# Mutations in a nanobody directed at a phage tail completion protein

A phenylalanine on a target loop, surrounded by nanobody side chains, was the most distinctive residue of the modelled site. The target was the tail completion protein of an uncultured Caudovirales phage. All structures, and every gain, loss or retention of binding, were computed rather than measured.

Target sequence: MTYLETVELIRTTANAVNPTGTFIHGRRVDGSLAYDGHYPQILLEPFTTNLSGENGTQTANMSLGFMFKDAAENNAEAREVIIGEADVLCTAFIKALEAAHVGIESMVTRPFYNIFSGVNSGYLLTFNLISKRSAC

Starting nanobody (VHH): EVQLQESGGGLVQAGGSLRLSCAASGRIDSDIIFGWFRQAPGKEREFVAEINLGFGWTYYADSVKGRFTISRDNAKNTVYLQMNSLKPEDTAVYYCAAAYNRPNPTIYWGQGTQVTVSS

In silico complex, binder last:
Amino acid sequence: MTYLETVELIRTTANAVNPTGTFIHGRRVDGSLAYDGHYPQILLEPFTTNLSGENGTQTANMSLGFMFKDAAENNAEAREVIIGEADVLCTAFIKALEAAHVGIESMVTRPFYNIFSGVNSGYLLTFNLISKRSAC
Amino acid sequence: EVQLQESGGGLVQAGGSLRLSCAASGRIDSDIIFGWFRQAPGKEREFVAEINLGFGWTYYADSVKGRFTISRDNAKNTVYLQMNSLKPEDTAVYYCAAAYNRPNPTIYWGQGTQVTVSS
Repeated sequence: MTYLETVELIRTTANAVNPTGTFIHGRRVDGSLAYDGHYPQILLEPFTTNLSGENGTQTANMSLGFMFKDAAENNAEAREVIIGEADVLCTAFIKALEAAHVGIESMVTRPFYNIFSGVNSGYLLTFNLISKRSAC
Repeated sequence: EVQLQESGGGLVQAGGSLRLSCAASGRIDSDIIFGWFRQAPGKEREFVAEINLGFGWTYYADSVKGRFTISRDNAKNTVYLQMNSLKPEDTAVYYCAAAYNRPNPTIYWGQGTQVTVSS
């Protein structure tokens, strides 16, 4: 798959599991870039692709954020509720992606909290996406 | 426990640039969040910037967006604040902050460094 085909696969998968939220592709360098839009937000970071895979495969190193707006009363309990919601959304995304006939390896999730800004909290998902090497 | 030491403050003309550093020591792991805050005389301390997990996700106060950049050197356990296009309103004591990535973390503070922007 090409870079843009990979982005489109992730976008369509994200939109399928998060129809009322927002999909973002790009580096998150400013946490207040209009993030008063529709939560939850699924962010795909720019990624690298290794073209040296066996049997004509390639490996894209994927990183996604599953972001939820922090509560107005943003205490530890509120943050834990948000993490539970992020886990559900991340799990739904993984299941939907597995239906797309691509290889998925080295899947890791972890929570994150924006302690100082208080903007959002959620899950970070990283994995390797394995597909047929593009003919470029 | 985490200890923070700021440096790089000073006097600068409006429109100028300054780079603050925050050296972190003690129990530092990959699961720590850094931030910068500032306090002007007679005002409450305000959030300036945060760098979080993932690929160095960053967050900024509206008043500094496009002018300030937070970054982290993991090898040196050092956080930077690059401040460009400085204004007299940026005059404050700047504090480095750290917290472990948890729902209710202890917040560790540096002692602060003075930044003065002359018109």

Numbering ran sequentially along each chain, without an antibody scheme. The phenylalanine, target Phe116, initially lay against binder Ile33, Phe37, Phe47, Glu50, Ala97, Ala99 and Ile107. Each mutant was made from and compared with the parent sequence, the best design up to that point.

## Gly35Arg + Tyr59Phe

After Gly35Arg + Tyr59Phe, the binder was predicted to bind far more loosely, and the parent sequence was kept. The mutant could not be placed reliably on the target. In the parent, CDR1 Gly35 had grazed target Phe116, while CDR2 Tyr59 had hydrogen-bonded to target Asn114 and Asn120. A large charged group beside Phe116, the missing hydroxyl, or both may have been responsible.

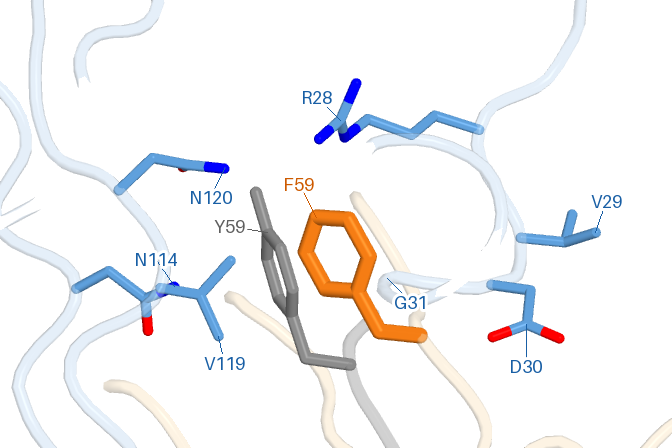
Binder Tyr59Phe is shown with the old side chain gray, the new one orange and target residues, including Asn114 and Asn120, blue. Only one of the repeated predictions is pictured each time, with dashes for its possible hydrogen bonds; a bond that most other predictions lack is treated as absent in the text.

## Arg102Leu

Introducing Arg102Leu left predicted binding about the same, and the mutation was not retained. At this CDR3 position, arginine and leucine both only brushed target Tyr113 and Ile115, suggesting that the charge contributed little.

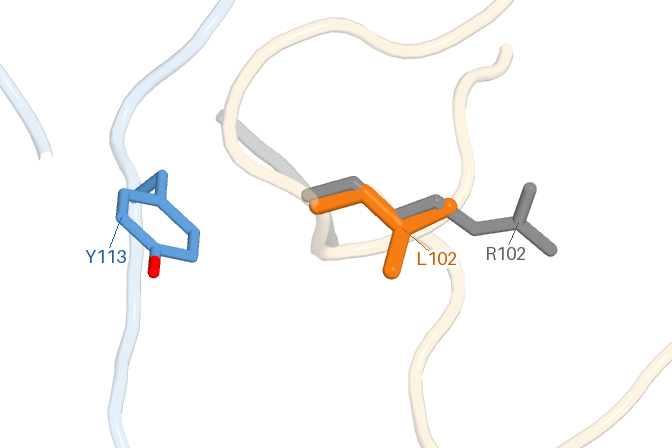
Binder Arg102Leu is shown beside target Tyr113.

## Ile33Phe + Tyr59Phe

With Ile33Phe + Tyr59Phe, the binder was expected to bind less strongly, and neither mutation was kept. In CDR1, Phe33 retained target Phe116 but exchanged Ile115 for Tyr113 and Asn114. Binder Phe59 still lay against the target, without the hydrogen bonds to Asn114 and Asn120, and binder Glu50 lost its bond to the target Ile115 backbone. These polar losses plausibly mattered, although neither mutation was tested alone.

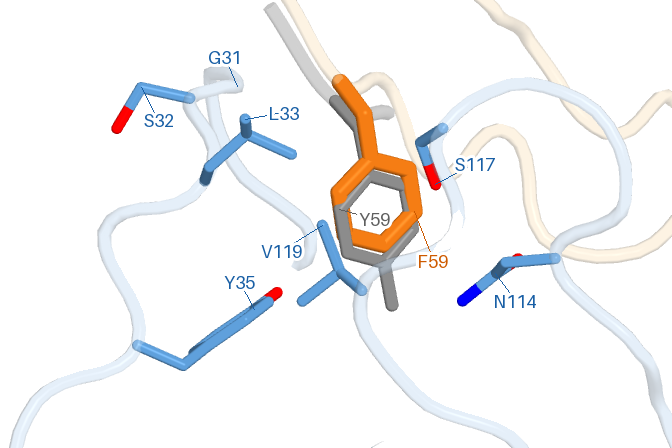
Binder Tyr59Phe is shown with target Leu33, Tyr35, Asn114, Ser117 and Val119.

## Asn101Lys

Under Asn101Lys, the modelled interface became weaker, so the parent sequence stood. CDR3 Asn101 had rested on target Phe112 and hydrogen-bonded to the backbone of Pro111 and Tyr113, whereas lysine scarcely reached Tyr113. A short amide can both donate and accept hydrogen bonds, which probably suited this backbone better than a long, flexible cation.

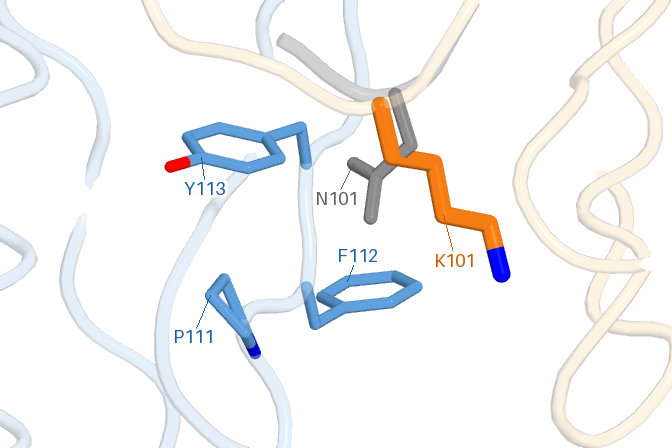
Binder Asn101Lys is shown with target Pro111, Phe112 and Tyr113.

## Phe34Leu + Phe55Tyr

After Phe34Leu + Phe55Tyr, binding was predicted to be looser, and the pair was dropped. CDR1 position 34 had only marginal contact with target Phe116 in either form. In CDR2, Phe55 had lain against target Glu45 and Ser63, while Tyr55 met Phe112 and Leu124 and hydrogen-bonded to Arg110. Binder Asn52 lost its bond to target Asn114. That loss, or altered packing within the nanobody around Leu34, may have outweighed the new contacts.

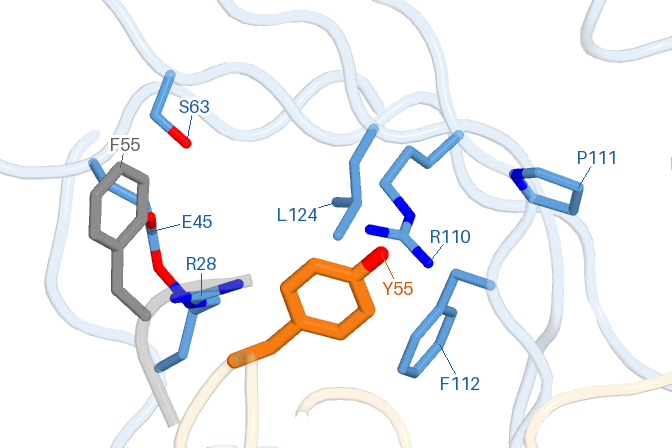
Binder Phe55Tyr is shown with target Glu45, Ser63, Arg110, Phe112 and Leu124.

## Asp31Trp + Phe55Trp

Introducing Asp31Trp + Phe55Trp raised predicted binding, and this mutant became the parent sequence. CDR1 Asp31 had made no lasting contact, but Trp31 lay against target Arg110 and Leu124. Binder position 55 shifted from target Glu45 and Ser63 to Leu64, Gly65, Phe112 and Leu124. The broad indole rings probably covered this largely nonpolar strand surface well, though their separate contributions were not resolved.

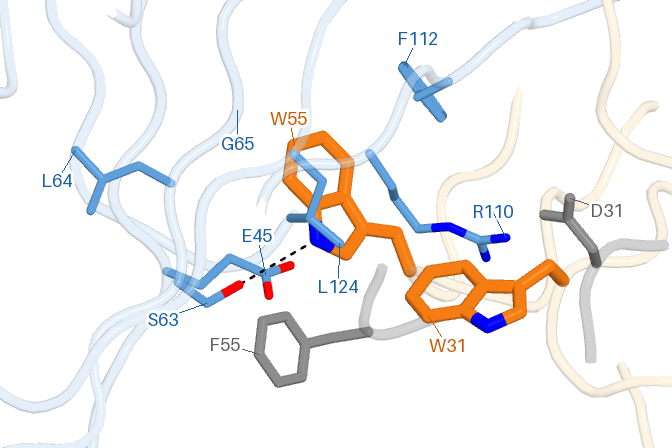
Binder Asp31Trp + Phe55Trp is shown with target Leu64, Gly65, Arg110, Phe112 and Leu124.

## Arg102Trp

With Arg102Trp, the binder was expected to bind far less strongly, and arginine was kept. No dependable binding arrangement emerged. The faint contacts of binder Arg102 with target Tyr113 and Ile115 did not explain so large a loss, but the bulky ring may have disturbed CDR3.

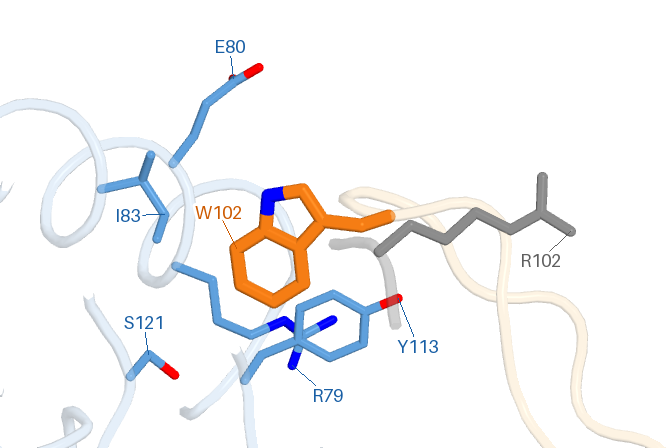
Binder Arg102Trp is shown with target Arg79, Glu80, Ile83, Tyr113 and Ser121.

## Thr58Gln + Pro103Met

Under Thr58Gln + Pro103Met, the modelled interface became neither clearly stronger nor weaker, and the pair was not adopted. In CDR2, Gln58 lost the backbone hydrogen bond that threonine had made with target Gly31. In CDR3, Met103 preserved proline's contacts with target Ala76, Glu80 and Tyr113 and its backbone bond to Arg79, adding packing against that arginine. Binder Trp55 gained target Met67, while binder Trp57 lost target Phe112. Gains and losses may have cancelled.

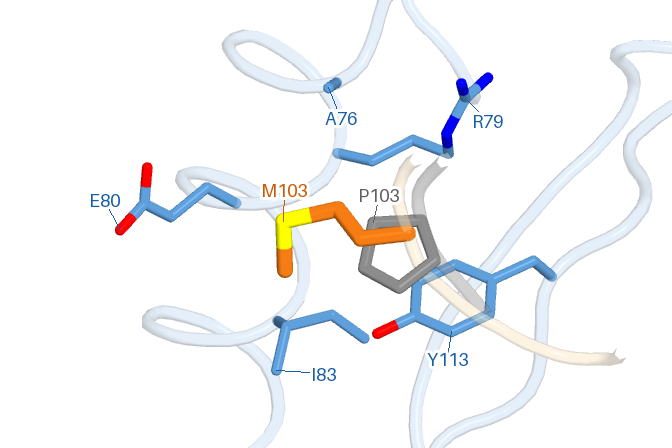
Binder Pro103Met is shown with target Ala76, Arg79, Glu80 and Tyr113.

## Arg102Ser

After Arg102Ser, the binder was predicted to bind much as before, and the parent sequence remained. Serine, like arginine, only skimmed target Tyr113 and Ile115, again suggesting that the charge was dispensable. Binder Asn52 lost its hydrogen bond to the target Tyr113 backbone without evident cost.

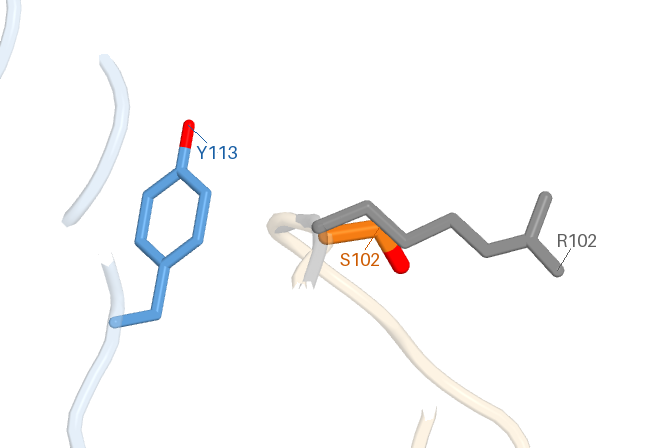
Binder Arg102Ser is shown beside target Tyr113.

## Gly35Leu + Ala99Val

Introducing Gly35Leu + Ala99Val sharply lowered predicted binding, and both mutations were discarded. In the parent, CDR1 Gly35 had just reached target Phe116 and CDR3 Ala99 had sat against it, but the mutant gave no trustworthy complex. Both replacements were hydrophobic, which would ordinarily suit a phenyl ring. The likelier difficulty was size, with one or both side chains taking up space that Phe116 needed.

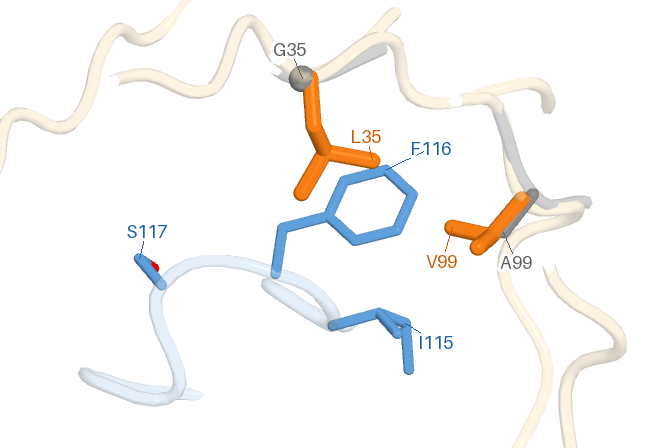
Binder Gly35Leu + Ala99Val is shown laid onto the parent's pose, with target Ile115, Phe116 and Ser117.

## Trp57Tyr

With Trp57Tyr, the binder was expected to bind more strongly, and the mutation joined Trp31 and Trp55 in the parent sequence. CDR2 Trp57 had contacted target Leu43, Met67 and Phe112 and hydrogen-bonded to Glu45. Tyrosine preserved that bond and lay against target Arg28, Gly31, Tyr35, Leu43 and Glu45. Elsewhere, binder Trp31, Ile33 and Trp55 gained target Phe112, Tyr113 and Met67, respectively, although Trp55 lost target Leu124. The smaller phenol seemed to suit this partly polar patch while leaving the nonpolar surface to the tryptophans.

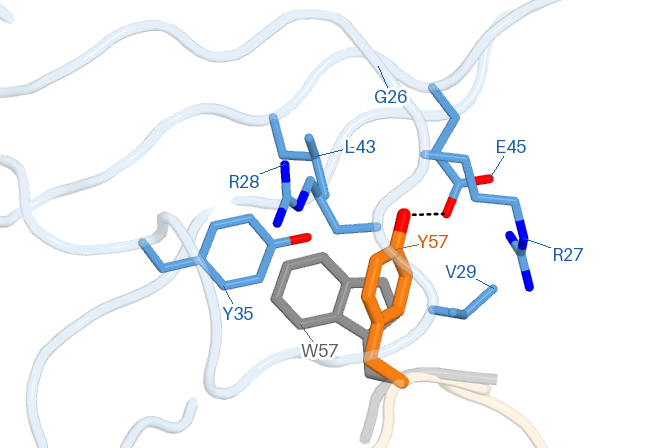
Binder Trp57Tyr is shown with target Arg28, Tyr35, Leu43 and Glu45.

## Arg102Ile

Under Arg102Ile, the modelled interface became much weaker, and the mutation was rejected. Isoleucine made the same slight contacts as arginine with target Tyr113 and Ile115, so these did not account for the result. Further away, binder Tyr57 lost its hydrogen bond to target Glu45 and binder Trp31 lost target Phe112, while binder Trp55 regained target Leu124. Since leucine and serine had been tolerated, albeit in earlier parents, branching next to the backbone may have reshaped CDR3 and shifted the binder.

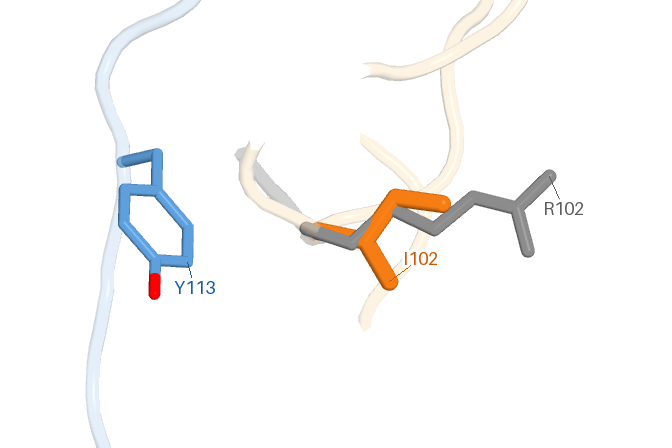
Binder Arg102Ile is shown beside target Tyr113.

## Tyr57Leu

After Tyr57Leu, the binder was predicted to bind far more loosely, so tyrosine stayed. Leucine made only glancing contact with target Arg27, Arg28, Tyr35 and Leu43, and its side chain could not hydrogen-bond to Glu45. Binder Trp31 and Ile33 lost target Phe112 and Tyr113, respectively, while binder Trp55 and Asn101 gained target Leu124 and Phe112. Tryptophan and tyrosine had both offered a flat ring bearing a hydrogen-bond donor, suggesting that hydrophobicity alone was insufficient here.

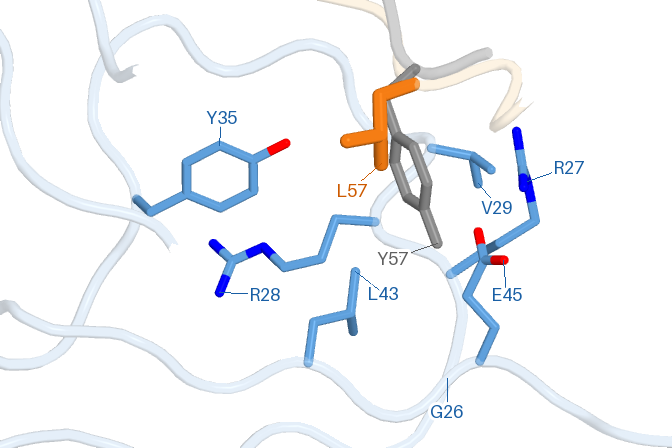
Binder Tyr57Leu is shown with target Arg27, Arg28, Tyr35, Leu43 and Glu45.

## Gly35Pro + Ala97Thr

Introducing Gly35Pro + Ala97Thr greatly lowered predicted binding, and the parent sequence was retained. Binder Gly35 and Ala97 had both bordered target Phe116, whereas the mutant found no convincing position on the target. Proline may have distorted the nanobody backbone, and threonine may have crowded the phenyl ring with a branched, polar group. The two effects could not be separated.

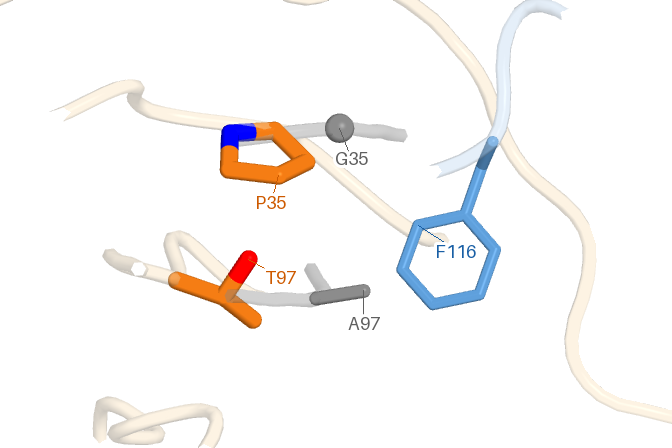
Binder Gly35Pro + Ala97Thr is shown with target Phe116.

## Ala99Glu

With Ala99Glu, the binder was expected to bind much less strongly, and alanine was kept. Its methyl group had rested against target Phe116, and with glutamate the complex could no longer be modelled reliably. A larger, charged side chain probably fitted poorly here, since burying a carboxylate beside a nonpolar ring strips it of water without supplying a partner.

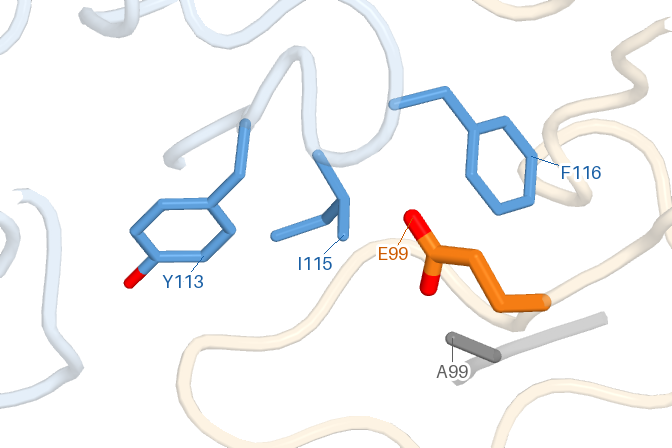
Binder Ala99Glu is shown with target Tyr113, Ile115 and Phe116.

## Final design and preferences of the target

The best design carried Asp31Trp + Phe55Trp + Trp57Tyr. It was predicted to bind far better than the starting nanobody, and its interface was modelled with confidence.

Final nanobody: EVQLQESGGGLVQAGGSLRLSCAASGRIDSWIIFGWFRQAPGKEREFVAEINLGWGYTYYADSVKGRFTISRDNAKNTVYLQMNSLKPEDTAVYYCAAAYNRPNPTIYWGQGTQVTVSS

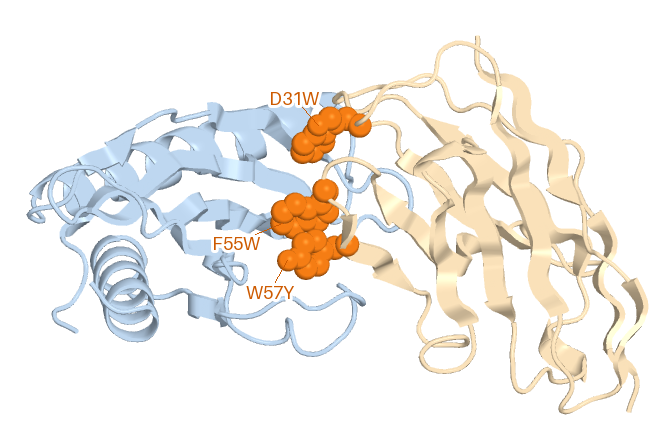
The whole final complex is shown with the target pale blue, the binder pale orange and the side chains from Asp31Trp + Phe55Trp + Trp57Tyr as orange spheres.

The predictions favored a binder that enclosed target Phe116 with hydrophobic side chains at positions 33, 37, 47 and 107 while keeping Gly35, Ala97 and Ala99 small. They also favored broad aromatic cover of the target strands, supplied by binder Trp31 and Trp55 as a pair, and a ring at position 57 that could donate a hydrogen bond to target Glu45, preferably tyrosine. Binder Glu50, Asn52, Tyr59 and Asn101 provided the hydrogen bonds along the target segment from Pro111 to Asn120.

The predictions disfavored every mutant that added bulk or charge at binder position 35, 97 or 99, as well as those lacking the Tyr59 hydroxyl or the Asn101 amide, although among these only positions 99 and 101 were tested singly. Binder position 102 accepted leucine or serine despite losing its charge, but the models argued against tryptophan or isoleucine there, and against leucine at position 57.